Researcher: The target is an NLI interacting factor-like phosphatase from Comamonadaceae, possibly a single domain of it: MAEATSRHDALGRTGDSSELLFLDIDGVLHPVGVDYSFSSRFFSHLPRLEALLREFESVDVVISSDWRLAESIEQLQRYFSADIRHRIIGATPQIDPNATVHYRRQLEIQAWLDGNGRRVAEWVALDDWPESFEAGFARLVLTDPKQAFDQDSFQELRSHFLRFAAER

The starting design is a 63-residue minibinder: MDVEIVIEVVRRLADAARRRGRPKYSEETYAEVIRELEERLGPKKARRYEAFAFFLLKRALRQ

Predicted complex (target, then binder):
Amino acid sequence: MAEATSRHDALGRTGDSSELLFLDIDGVLHPVGVDYSFSSRFFSHLPRLEALLREFESVDVVISSDWRLAESIEQLQRYFSADIRHRIIGATPQIDPNATVHYRRQLEIQAWLDGNGRRVAEWVALDDWPESFEAGFARLVLTDPKQAFDQDSFQELRSHFLRFAAER
Amino acid sequence: MDVEIVIEVVRRLADAARRRGRPKYSEETYAEVIRELEERLGPKKARRYEAFAFFLLKRALRQ
């Protein structure tokens, strides 16, 4: 009882999920900007991400993709394998859609952190839209949208997850 | 906001296709969606939304 209660508090609350991936979809989990026939292969690069999430079980996922504006968190979870779904814990809030803002994706991530992230120790974003982040932003793993989450971006993300573990 | 434009364009063109007796997804309707997104958002942003628009259109017009 006490051990399970303590473990539940450490793992079961958003503030106890101390390592986060902020995850885009288009240009990350599948390529974009290629011909239509290729783009119909939705989630072609999701298995690579899930392999990494299985290796680093302490990392939870918050969806930062525009898909979150048309799909509920439950619908978004259904795209993931059954053993991963519970690790998709939320989605970033929308910054005022009528405002012109610089670095919109970065600001939406920060808004999530401001509301939920006092107990977040480490985080990284995986995204293909460089203009939504400050140039050279250290917490961004940038994909090429035509390649999606390829081997190079996989190794870069993995290095962040290794760093998270070392700093725990 | 750009994503609201994508959703509105897909809904409107899907409704138009249904009114013309085309309740199923077609490459022609998808091309119309992409062309309008390019006009409204520019080609770079439209490319960003191509998979999302395809997904929304397939859901709106039964495959």

Where does it sit?

Modeller: Every structure and binding effect here is predicted by computation, not measured. The binder's third helix lays A51, F52, F54 and F55 over a largely aromatic target patch that includes H30, F42, W67 and Y79. On either side, binder R48 and R59 form salt bridges with target D128 and E71. The binder's N-terminal end reaches target D66, L69 and P97, and its second helix meets target Y36.

Researcher: What happens when the binder takes M1F, A31L, Y49K and E50H together?

Modeller: The combination is computed to be unfavorable, and the mutant cannot be placed reliably. Originally M1 rests on target P97, A31 has no lasting contact, Y49 grazes target D66, and E50 touches target V32 and hydrogen-bonds to the G33 backbone. Losing that bond might matter, but no single mutation can be blamed.

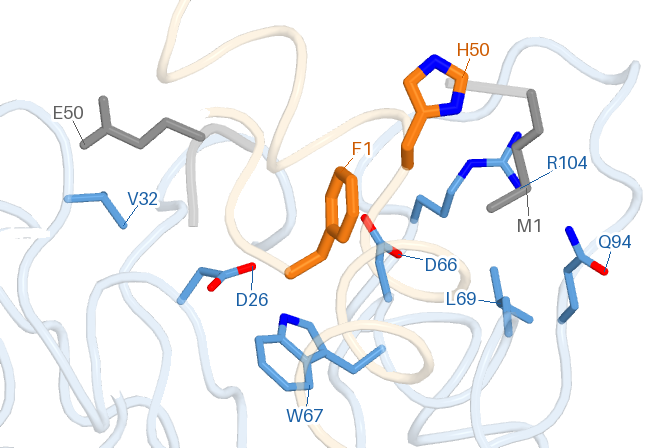
M1F and E50H laid onto the earlier pose near target V32, D66 and Q94, with old side chains gray, new ones orange and target residues blue. Throughout, dashed lines are the polar contacts of just the one model drawn; the discussion ignores those that don't recur across predictions.

Researcher: And M1K, at the N-terminus?

Modeller: It is computed to be neutral, so the starting design stays. Methionine lies against target P97, while lysine only brushes P97 and N98. That hydrophobic contact seems to contribute little.

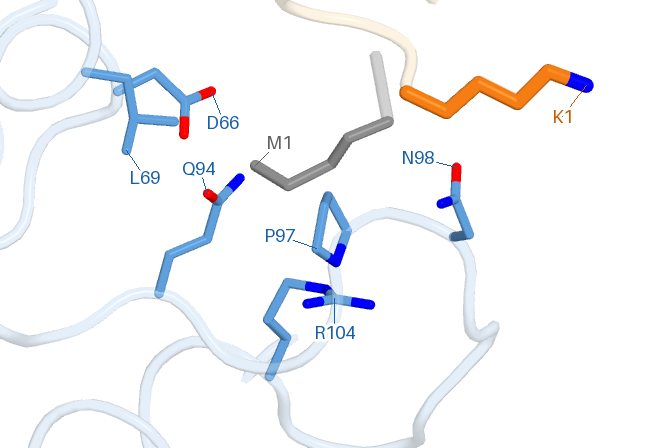
M1K beside target Q94, P97 and N98.

Researcher: What about F55Y, in the third helix?

Modeller: That mutation is computed to be unfavorable. Tyrosine keeps phenylalanine's contacts with target F42, W67, E71 and Y79, and adds hydrogen bonds to E71 and Y79. Burying a hydroxyl means stripping away its water, and the new bonds may not repay that cost.

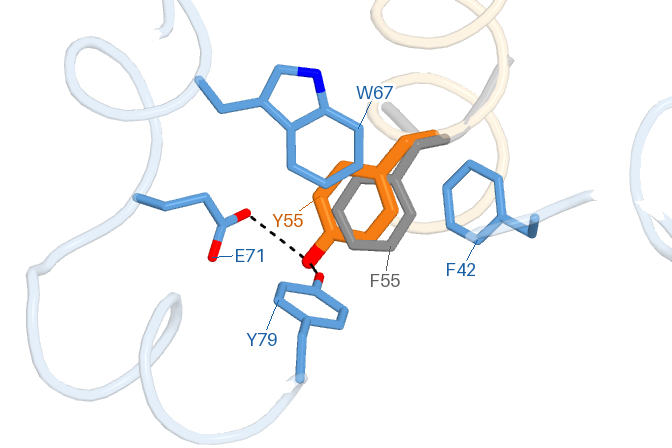
F55Y among target F42, W67, E71 and Y79.

Researcher: How does V3A, in the first helix, fare?

Modeller: It is computed to be favorable and becomes the best design so far. Valine touches target D66 and L69, alanine only D66. Binder E4 now reaches target Q94 and P97, and binder R47 hydrogen-bonds to the target G33 backbone, though binder F52 leaves target A70. A smaller side chain plausibly lets the helix settle more comfortably.

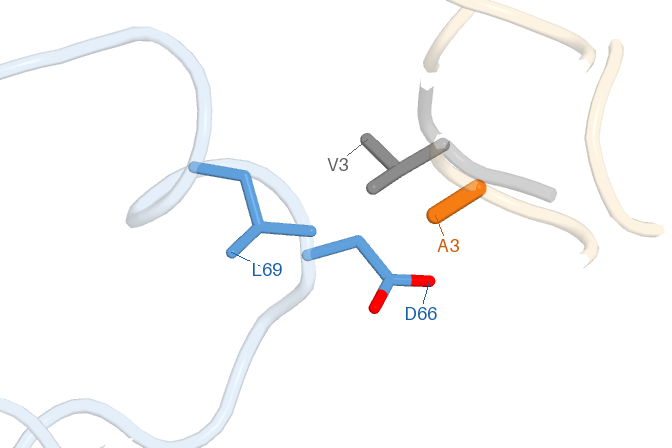
V3A next to target D66 and L69.

Researcher: Suppose we add R47A, R48L, A51V and R59M to that.

Modeller: Together they are computed to be unfavorable. Replacing the arginines removes position 47's hydrogen bond to target G33 and the salt bridges from 48 and 59 to target D128 and E71. Their replacements make only glancing contact. Position 51 moves from target D26 to H30, F42 and W67. The extra hydrophobic contact probably fails to cover the polar losses, though the individual effects are unresolved.

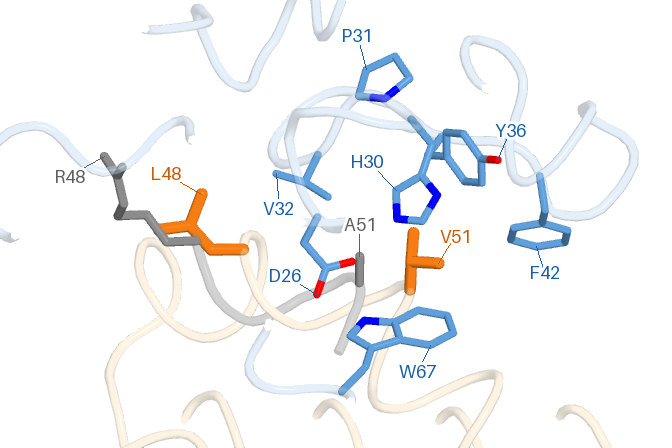
A51V and R48L with target D26, H30, V32, F42 and W67.

Researcher: What do E4N, I7M, R22I and R59K do?

Modeller: This set is computed to be favorable, and all four join V3A in the best design so far. N4 keeps the hydrogen bond to target Q94 but lets go of P97. M7 settles against target L69, which isoleucine hardly reaches, and position 22 stays off the interface. K59 preserves the salt bridge to target E71 without arginine's bond to the A70 backbone. The flexible methionine's better fit is one possible reason, but no mutant isolates it.

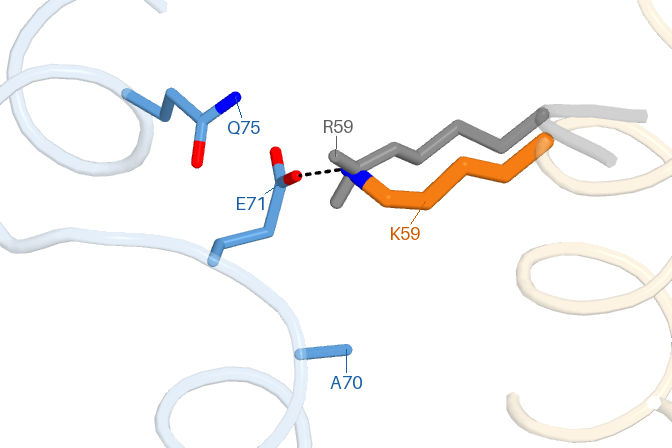
R59K near target A70, E71 and Q75.

Researcher: How about Y49F, A51V, F52Q and F55L, all in the third helix?

Modeller: The result is computed to be strongly unfavorable, with no dependable binding geometry. Beforehand, Y49 touches target W129, A51 meets target D26 and Y36, F52 covers target D66 and W67, and F55 lies against target F42, W67 and E71. Removing both rings from around W67 could undo the hydrophobic core, although the other two mutations may contribute.

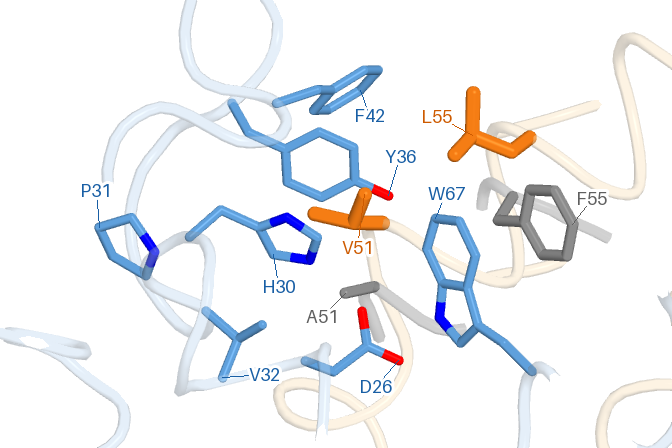
A51V and F55L with target D26, Y36, F42 and W67.

Researcher: Does Y25F, in a binder loop, make a difference?

Modeller: Its effect is computed to be negligible, and it is not kept. Tyrosine has no consistent partner, whereas phenylalanine meets target F38. An added aromatic contact at this edge apparently buys little.

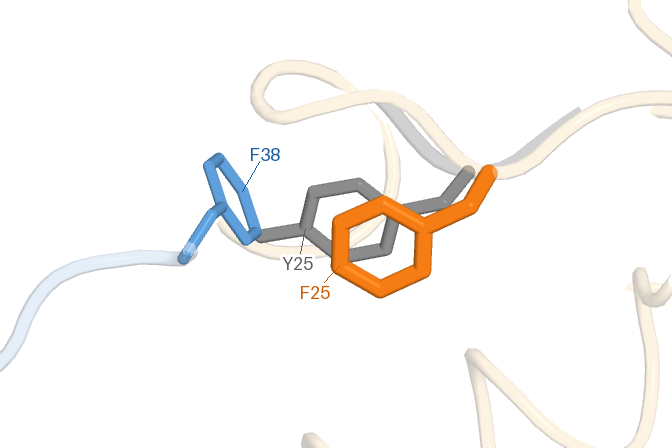
Y25F and target F38.

Researcher: What does R47E do?

Modeller: This charge reversal is computed to be highly unfavorable, and the binder's placement becomes uncertain. R47 only skims target V32 in the best design so far, so lost contacts do not explain it. Repulsion might, since this end of the helix faces acidic target residues, including D26 and D128.

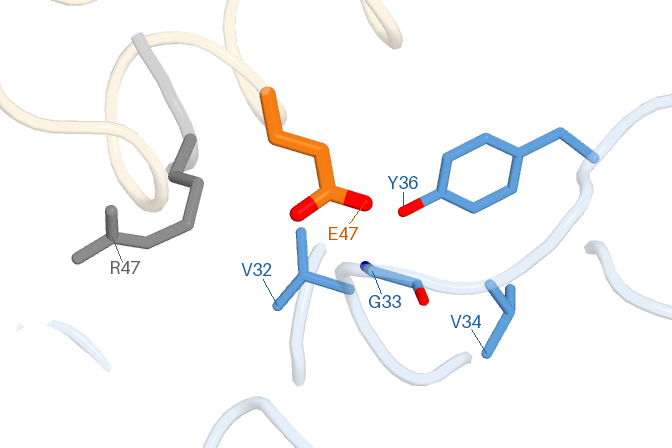
R47E laid onto the earlier pose beside target V32, G33, V34 and Y36.

Researcher: Take Y30H, E50D, A51L and F52Y as a group.

Modeller: That mutant is computed to be unfavorable, despite many new contacts. Binder position 30 moves from the fringe of target Y36 onto F38. D50 gains a salt bridge to target R41 and a bond to the G33 backbone. L51 exchanges target D26 and Y36 for H30, F38, R41 and F42, and Y52 adds a bond to the target D66 backbone. However, binder N4 loses target Q94, and binder Y49 trades target W129 for D66. Larger central side chains may disturb the fit elsewhere, but the cause is unclear.

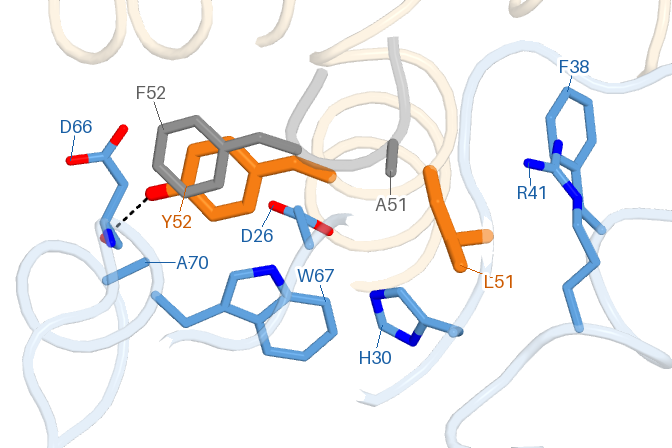
A51L and F52Y with target H30, F38, R41, D66 and W67.

Researcher: And R48N on its own?

Modeller: The change is computed to be unfavorable. Arginine holds target D128 by a salt bridge and a backbone hydrogen bond, and leans on W129. The shorter asparagine turns to target D26 and D66, and the binder shifts. Binder K44 takes over D128 and W129, but binder M1, A3 and N4 lose their target contacts, suggesting that position 48 helps align the whole interface.

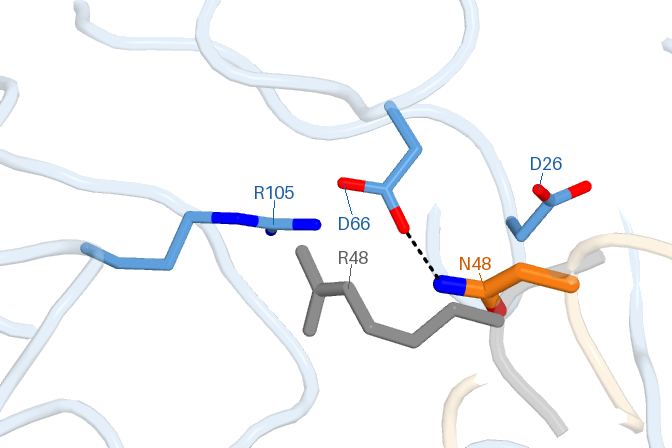
R48N near target D26, D66 and R105, with the old binder laid onto the new pose.

Researcher: What comes of K59T?

Modeller: Threonine there is computed to be unfavorable. Lysine pairs with target E71, while the short, uncharged replacement finds no stable partner. Both reach and positive charge seem useful here.

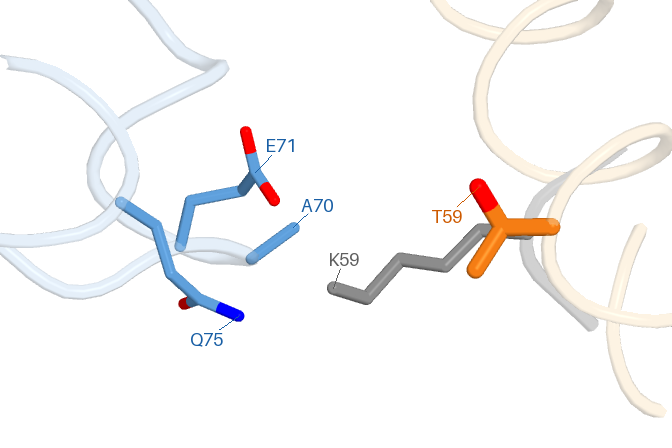
K59T beside target A70, E71 and Q75.

Researcher: How does M1S compare?

Modeller: It is computed to be favorable and enters the best design so far. In place of methionine's contact with target P97, serine hydrogen-bonds to target Q94, and its backbone bonds to that of P97. Binder Y49 loses target W129 meanwhile. Since lysine brings no gain here, the benefit likely comes from a small polar residue fitting close to this loop.

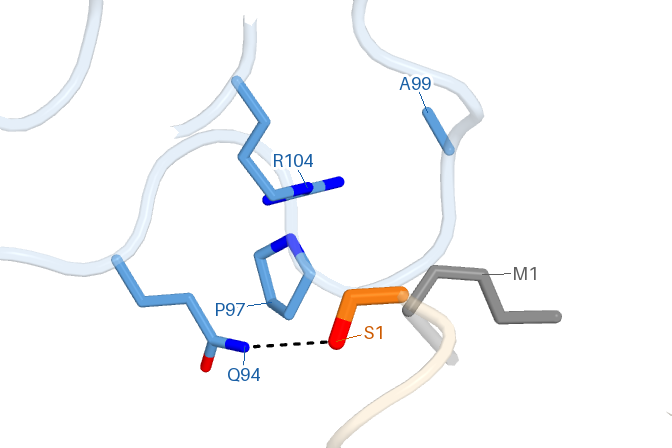
M1S with target Q94, P97, A99 and R104.

Researcher: From there, what about K45A, R47Q, Y49W and F52L?

Modeller: These are computed to be very unfavorable as a set. A45 loses lysine's contact with target W129, and L52 keeps target W67 but not D66. Q47 makes firmer contact with target V32 and G33, as does W49 with D66. Binder S1 and N4 both release target Q94, and binder A3 leaves D66. Detachment of the N-terminal end may account for the drop, but which mutation drives it is unknown.

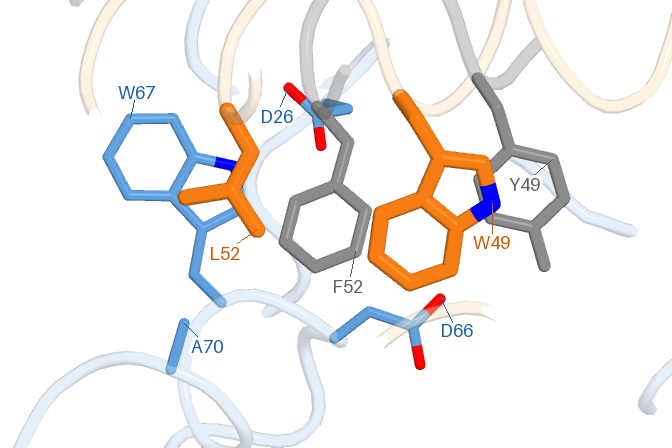
F52L and Y49W near target D26, D66, W67 and A70.

Researcher: What is the effect of R48H?

Modeller: It is computed to be about neutral, so arginine stays. Histidine gives up the bonds to target D128 but remains against W129, joined there by binder K44. Binder E50 and A51 lose target F38. The salt bridge therefore looks dispensable, perhaps because a flat ring suits the tryptophan much as arginine's planar tip does.

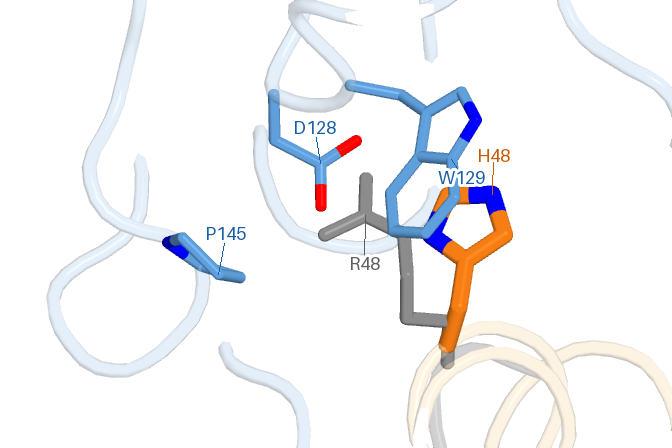
R48H with target D128, W129 and P145.

Researcher: And L56V, late in the third helix?

Modeller: Binding is computed to be essentially unchanged, and leucine is retained. It only grazes target A70, and valine makes no lasting contact, so there seems little to lose.

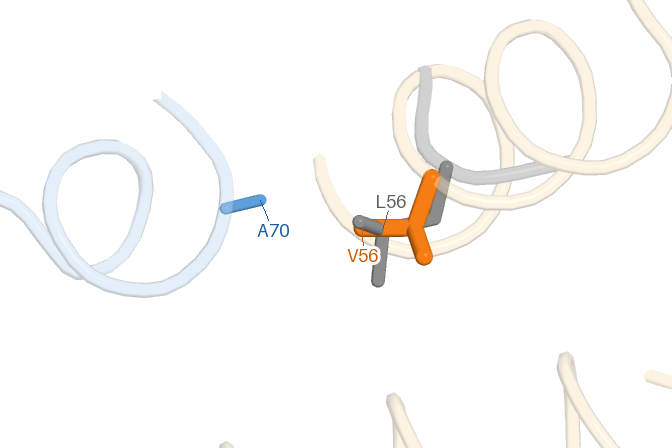
L56V near target A70.

Researcher: How does R48I do?

Modeller: This one is computed to be unfavorable. Like histidine, isoleucine touches target W129 and loses D128, so those contacts alone do not explain the difference. Its branched, nonpolar shape may sit poorly between a tryptophan ring and a carboxylate.

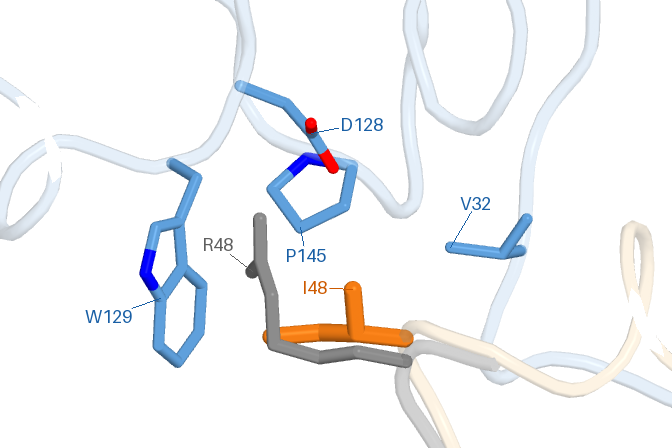
R48I among target V32, D128, W129 and P145.

Researcher: What about Y30L, in the second helix?

Modeller: The swap is computed to be neutral and is not adopted. Tyrosine brushes target F38, while leucine rests against target Y36. This peripheral position appears to tolerate either.

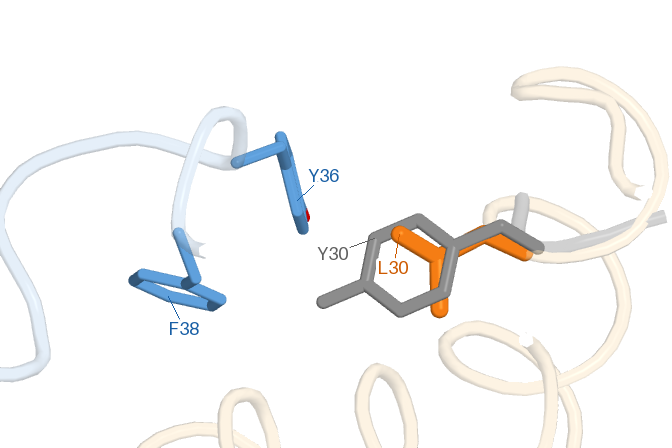
Y30L between target Y36 and F38.

Researcher: Which design comes out best overall?

Modeller: The one carrying M1S, V3A, E4N, I7M, R22I and R59K. It is computed to be far more favorable than the start, with a confidently predicted interface.

Its sequence is: SDANIVMEVVRRLADAARRRGIPKYSEETYAEVIRELEERLGPKKARRYEAFAFFLLKKALRQ

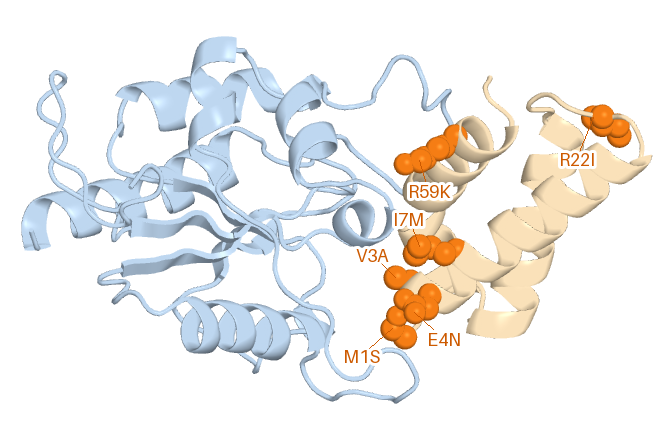
The whole final complex, with the target pale blue, the binder pale orange and side chains that differ from the start as orange spheres.

Researcher: So what does this target want from a binder?

Modeller: The predictions favor a hydrophobic center, with binder F52, F54 and F55 covering the patch around target F38, F42 and W67. They favor plain phenylalanine over tyrosine at 55. Alanine at 51 and phenylalanine at 52 look the safest choices, though they are only changed in combinations.

On the flanks, they favor a long, positive side chain at binder position 59 for target E71, and arginine or histidine at 48 against target W129. At the N-terminal end, they favor small residues: serine at 1 for target Q94 and P97, and alanine at 3 beside target D66. Binder N4 and M7 complete that contact at target Q94 and L69, with their individual value unknown.

They argue against glutamate at binder position 47, asparagine or isoleucine at 48, and threonine at 59. Combinations that remove the central rings or detach the N-terminal end are also predicted to bind much more poorly, while the mutations tried singly at 25, 30 and 56 make little difference.